Client: The target is a type II toxin-antitoxin system HicA family toxin: MSYRDVARKLATLGCREVPRKGGGSHRKWLNPASGQSTVVPDWGSKDLKTGTVRGVVKQLGLSQIDFDAA

The starting nanobody, numbered sequentially along its chain, is: EVQLVESGGGLVQPGGSLRLSCAASGFTDDVVLSSWVRQAPGKGLEWIGRILWDGSIYYNPSLKSLVTISRDNSKNTLYLQMNSLRAEDTATYYCATLILQDSGYLERYWGQGTTVTVSS

In silico complex, binder last:
Amino acid sequence: MSYRDVARKLATLGCREVPRKGGGSHRKWLNPASGQSTVVPDWGSKDLKTGTVRGVVKQLGLSQIDFDAA
Amino acid sequence: EVQLVESGGGLVQPGGSLRLSCAASGFTDDVVLSSWVRQAPGKGLEWIGRILWDGSIYYNPSLKSLVTISRDNSKNTLYLQMNSLRAEDTATYYCATLILQDSGYLERYWGQGTTVTVSS
């Protein structure tokens, strides 16, 4: 699952990407419902590690079941 | 340096209404979100709602019918309108702001709180 795939699922679940101030491969994401935030690596078309994706879901206070179904 | 000052608290009768203000000073144009949170005596923090950089507003579902958040950017002031107040709404009300630093880190600032007492 690439960054684009993760970002689409996060947006579907109501999360928002924080506007960037500069460059870099790490995007900040916010869950407005929980107030939690995390960093998601943007490696382009390269897949993120499963553990990284699970960490993002946990740090945003999302259900893994809801994320997988999104 | 960001400073947040709440005002508008006080004693109000059940069924009454109250508007709280949060005046912000010293902040940059990098506000990610601002929020209202309350703490009733002997209880934990309960979030009320959040307003994002683009004006999108998110409410705690249990409070949504009782509160309205608004922002006046010309005065750097956040408002919380509360209606149909009950004794259980007695709490200290805080505003908080999440800032994106130039370093790339997110930092949260809190106000001192304003106390609302709802008493019959």

Consultant: The complexes are modeled, and every binding outcome drawn from them is a prediction, not a measurement.

Client: What does R50->Q + S56->Y do in the binder's CDR2?

Consultant: Computed binding goes down. R50 hydrogen-bonds to the target backbone at P32, A33 and S34 and rests against G35, while S56 only grazes target R16. Glutamine may lack the reach, but the mutant has no reliable pose and neither mutation is isolated. The starting design remains the template.

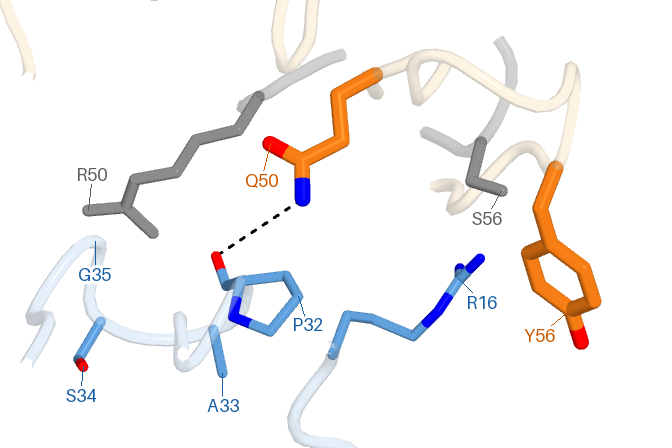
R50->Q + S56->Y, with old side chains gray, new ones orange, and target R16 and P32 to G35 blue. Each close-up shows one of several predicted models, with close polar atoms joined by dashes; the text follows the consensus of the predictions, so the two can differ.

Client: And D30->F + L52->Y?

Consultant: Computed binding drops sharply. D30 in CDR1 forms a salt bridge with target K21, and L52 in CDR2 nestles against target R16, L30 and P32. Lost charge or added bulk could be responsible, though the mutant cannot be placed confidently.

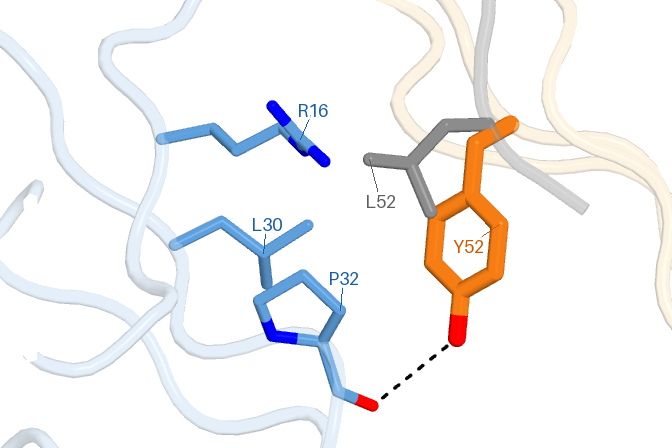
L52->Y beside target R16, L30 and P32.

Client: What about S103->D + G104->D in CDR3?

Consultant: Computed binding goes up, and this becomes the template. S103 has no lasting contact, whereas D103 lies against target R20 and K21 and hydrogen-bonds to the backbone of K21 and G22. Position 104 keeps its backbone hydrogen bond to target K28. Negative charge plausibly suits this basic loop.

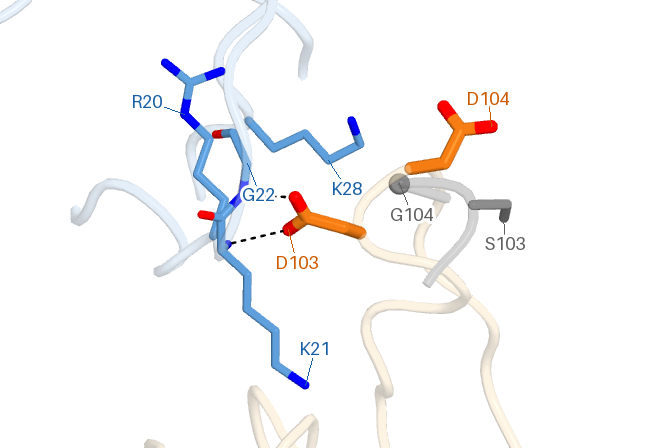
S103->D + G104->D near target R20, K21, G22 and K28, with the old binder overlaid on the new pose.

Client: How does V32->W in CDR1 fare?

Consultant: It sends computed binding far down. V32 sits against target V18, a hydrophobic contact that may have no room for tryptophan, although there is no dependable pose to confirm crowding.

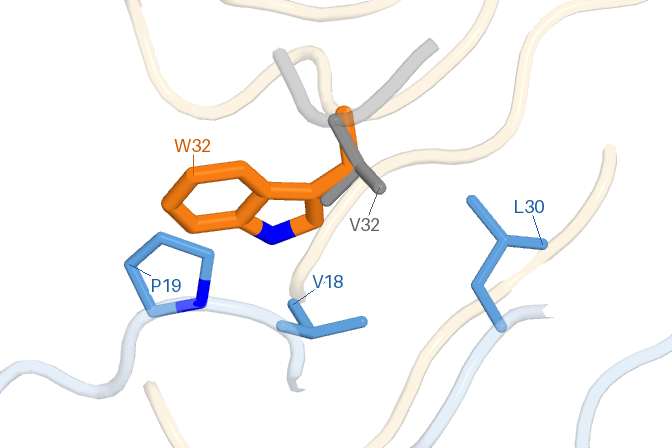
V32->W with target V18, P19 and L30.

Client: And L106->D in CDR3?

Consultant: Computed binding falls. Leucine's packing against target K28 gives way to a salt bridge, and binder D104 gains another with target R20, but binder D103 loses its hydrogen bond to target G22. The new charge pairs may not repay those losses.

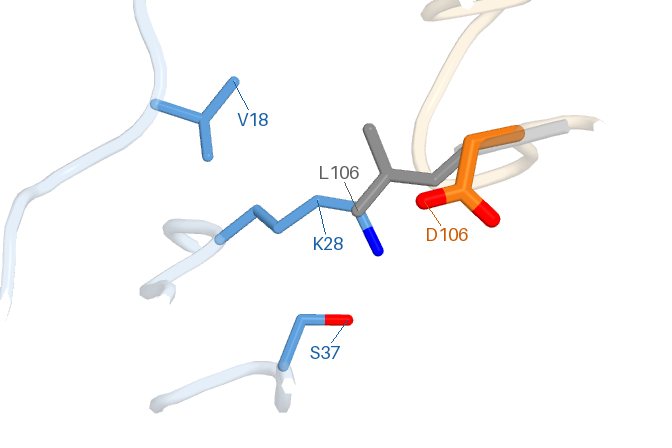
L106->D among target V18, K28 and S37.

Client: What happens with L33->S in CDR1?

Consultant: Computed binding rises, so S33 joins the template. Leucine presses against target L30, which serine hardly reaches. Binder L52 also leaves L30, and binder R50 gains packing on target P32 while losing hydrogen bonds to A33 and S34. These contacts, mostly losses, do not explain the gain.

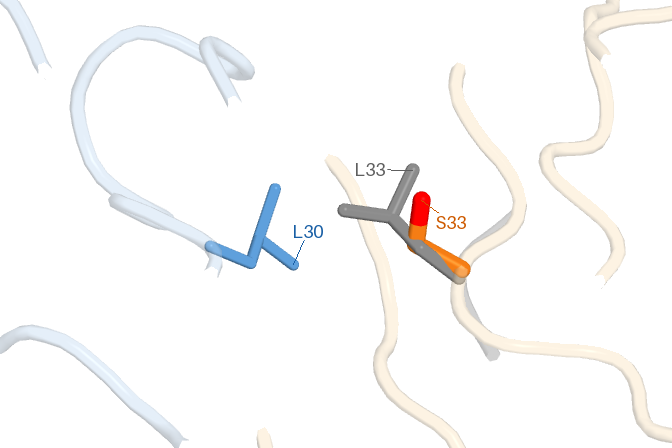
L33->S next to target L30.

Client: And R50->N?

Consultant: Computed binding goes down. Asparagine keeps the hydrogen bond to target P32 but loses the packing there. Binder W47 now meets target S34 and G35, and binder L52 regains target L30, yet these seem a poor substitute for arginine's long side chain.

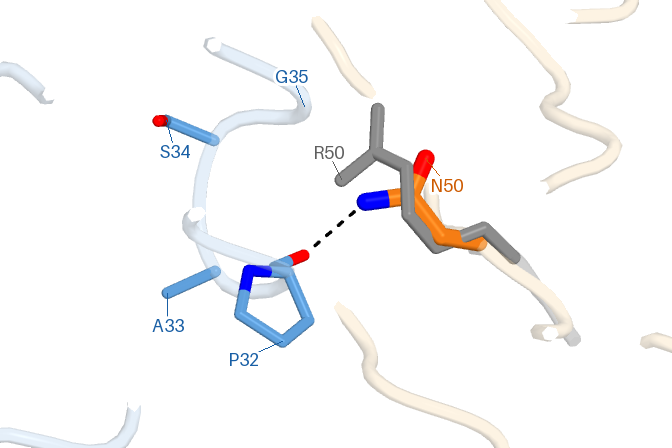
R50->N beside target P32, A33, S34 and G35.

Client: What of L100->Y + D103->H in CDR3?

Consultant: The pair lowers computed binding. Y100 packs against target V18, K21 and K28, where leucine makes only light contact, and binder L106 settles on K28. However, H103 loses aspartate's hydrogen bonds to target K21 and G22, which may outweigh the added packing.

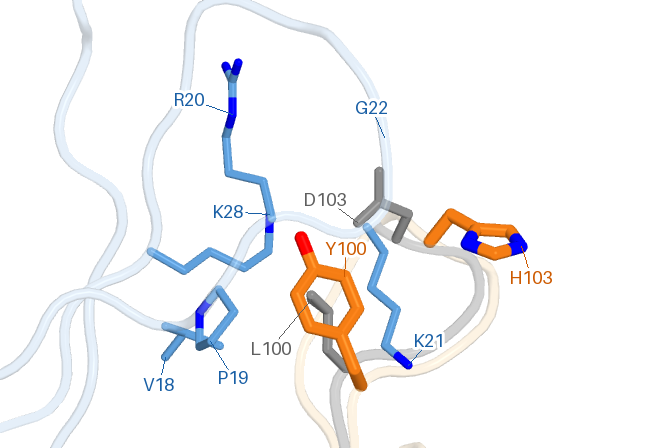
L100->Y + D103->H with target V18 to G22 and K28.

Client: What does D103->S + D104->G do?

Consultant: Computed binding goes up, and the template takes back both starting residues while keeping S33. The two positions give up hydrogen bonds to target K21, G22 and K28 and merely brush H26 and V39. Elsewhere, binder D29 meets target K21, binder D30 forms a salt bridge with target K28, and binder V32 reaches target L30. Since the opposite swap helps alongside L33, the loop's preference appears to depend on position 33.

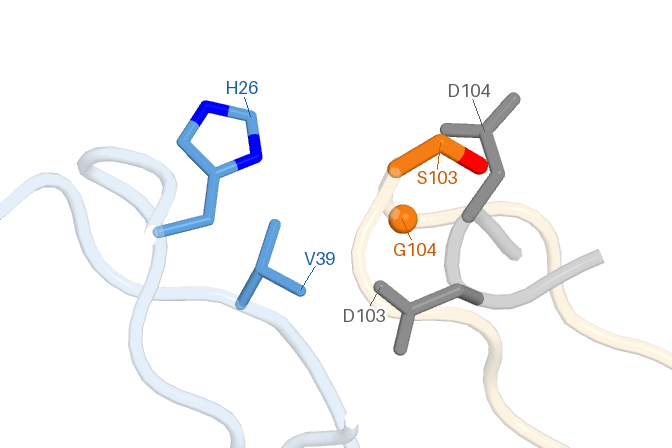
D103->S + D104->G near target H26 and V39, with the old binder overlaid on the new pose.

Client: And L52->F + Q101->L?

Consultant: Computed binding falls steeply, with no trustworthy pose. L52 fits against target R16 and L30, while Q101 in CDR3 skims target K28 and V39. Both mutants with an aromatic residue at 52 fare badly, suggesting limited room, but each carries a second mutation.

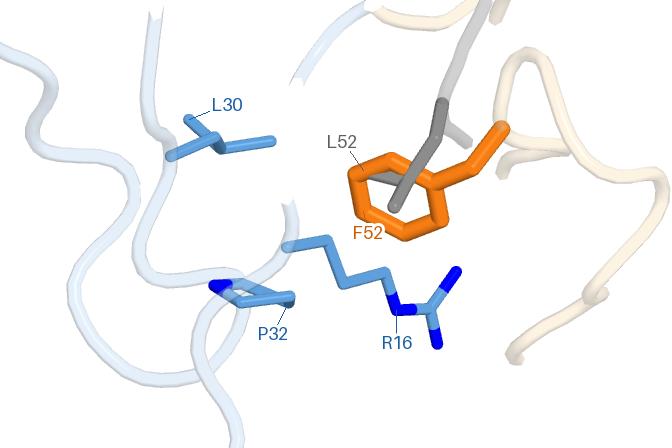
L52->F with target R16, L30 and P32.

Client: How about D102->A in CDR3?

Consultant: Computed binding declines. D102 lies against target R20 and K21, hydrogen-bonds to the backbone of K21 and G22, bonds to H26 through its own backbone, and forms a salt bridge with K28. Alanine keeps none of this, and the CDR1 contacts just gained by D29, D30 and V32 disappear. The carboxylate probably anchors that arrangement.

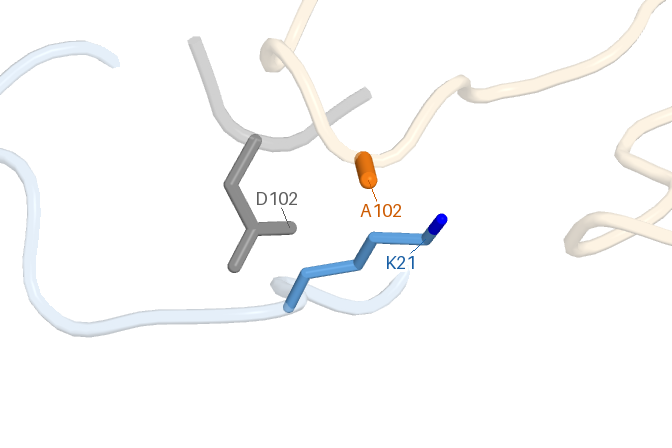
D102->A near target K21, with the old binder overlaid on the new pose.

Client: And S103->D by itself?

Consultant: Computed binding goes down a long way. Serine lightly touches target H26, but aspartate now finds no stable partner. Binder L100 picks up target K21, while the same CDR1 contacts vanish. The earlier gain with D103 comes alongside L33 and D104, so its effect seems to depend on context.

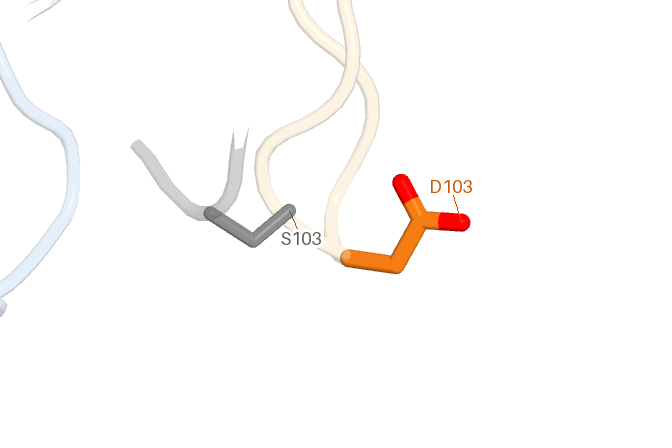
S103->D, with the old binder overlaid on the new pose and no target residue close enough to draw.

Client: What about S33->L + Q101->G?

Consultant: There is a large drop in computed binding. L33 packs against target L30 again, and G101 loses glutamine's faint contacts. Binder R50 recovers its hydrogen bond to target S34, but those D29, D30 and V32 contacts are lost. Leucine may hold CDR1 in a less favorable position, though glycine could contribute.

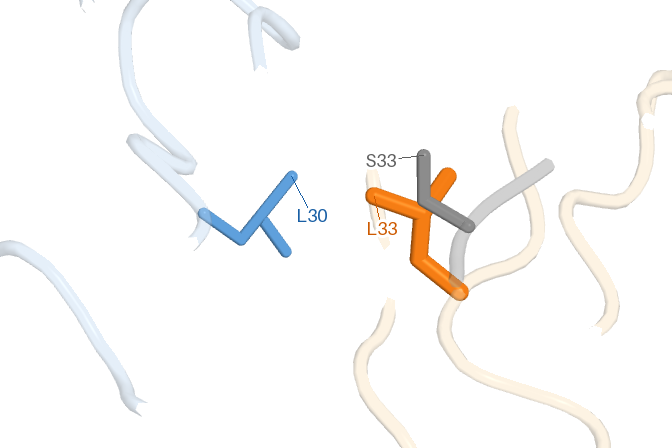
S33->L beside target L30.

Client: And D30->W + D54->Y?

Consultant: Computed binding plunges, and the mutant's placement is uncertain. D30 forms a salt bridge with target K28, as D54 in CDR2 does with target R16. Bulky neutral rings cannot replace those charge pairs, a likely reason, though their separate costs are unknown.

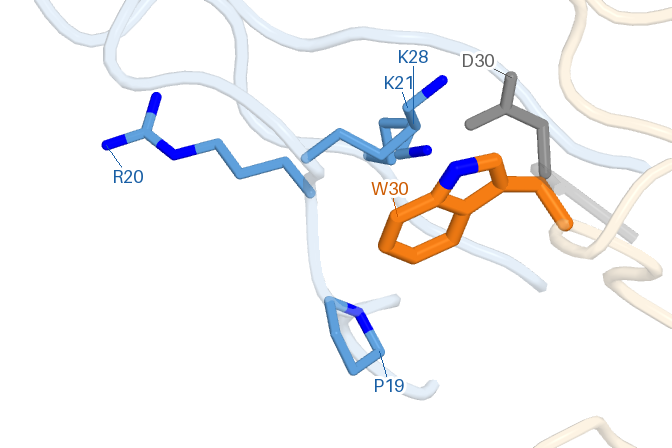
D30->W near target P19, R20, K21 and K28, with the mutant overlaid on the earlier design's pose.

Client: What does W53->K do in CDR2?

Consultant: It takes computed binding sharply down. Tryptophan spreads across target R16, E17, V18 and P19. No convincing pose emerges for lysine, which presumably lacks the breadth to cover them and brings positive charge near R16.

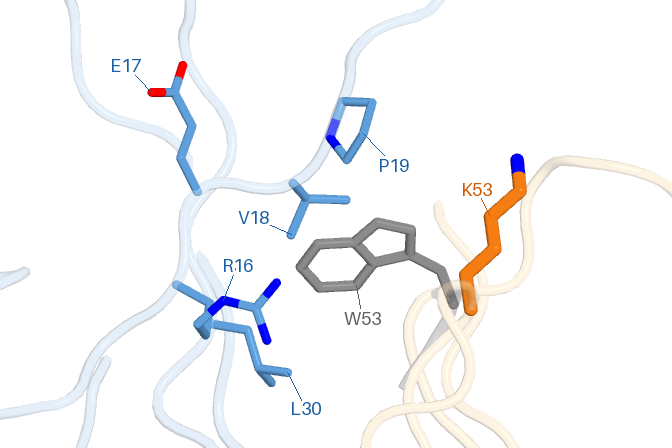
W53->K near target R16 to P19 and L30, with the mutant overlaid on the earlier design's pose.

Client: And Q101->G + R108->E in CDR3?

Consultant: Computed binding goes down. G101 just grazes target K21, and E108 loses arginine's slight touch on target G35. Binder L100 and D102 gain contacts with K21, but the D29, D30 and V32 contacts go again. These lightly engaged positions may matter by shaping the loop.

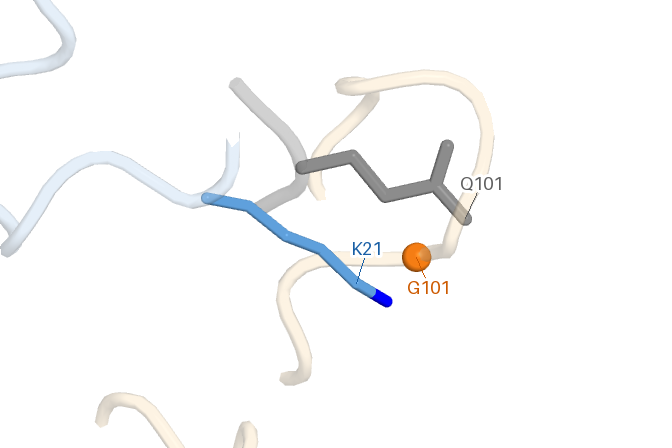
Q101->G near target K21, with the old binder overlaid on the new pose.

Client: How does S56->D + S103->D fare?

Consultant: Computed binding drops heavily. D56 turns a glancing contact with target R16 into a salt bridge, but D103 has no steady partner and the same CDR1 contacts are lost. This resembles S103->D alone, so the added bridge appears unable to rescue it.

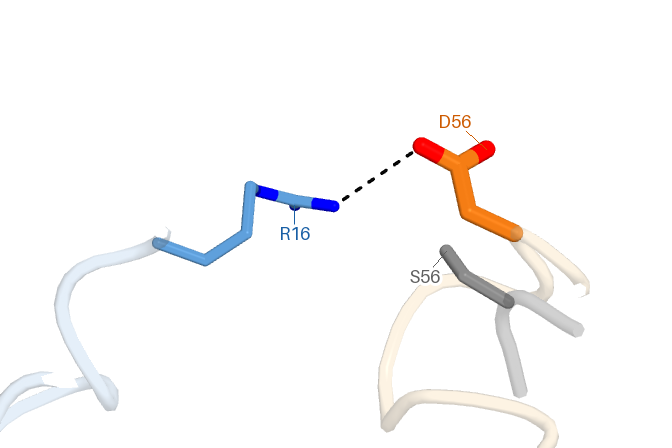
S56->D beside target R16.

Client: Which design ranks highest overall?

Consultant: The template carrying S33, S103 and G104: EVQLVESGGGLVQPGGSLRLSCAASGFTDDVVSSSWVRQAPGKGLEWIGRILWDGSIYYNPSLKSLVTISRDNSKNTLYLQMNSLRAEDTATYYCATLILQDSGYLERYWGQGTTVTVSS

Its only net mutation is L33->S, yet computed binding is far above the start. The modeled interface is moderately confident.

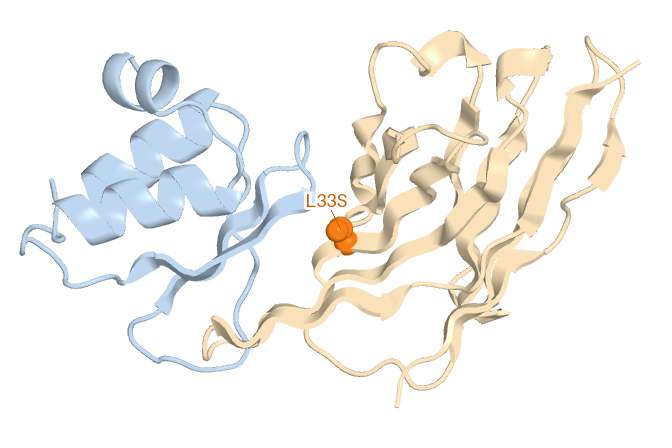
The whole final complex, with the target pale blue, the binder pale orange and the side chain differing from the start as orange spheres.

Client: So what does this target want from a binder?

Consultant: The predictions favor well-placed acids facing its basic residues: binder D29 at target K21, D30 and D102 at target K28, and D54 at target R16. Around these, they favor a broad aromatic W53 over target R16 to P19, compact hydrophobic V32 and L52 by target L30, and a long R50, with Y58, at target P32. Binder L100 adds packing against target K28 and S37 to V39. A small serine is preferred at 33, and with it S103 and G104.

The predictions argue against removing those acids, shortening R50, putting lysine at 53, or adding large rings at 32 and probably 52. Extra acids at 103 or 106 are also risky, since even a new salt bridge can come with lower computed binding.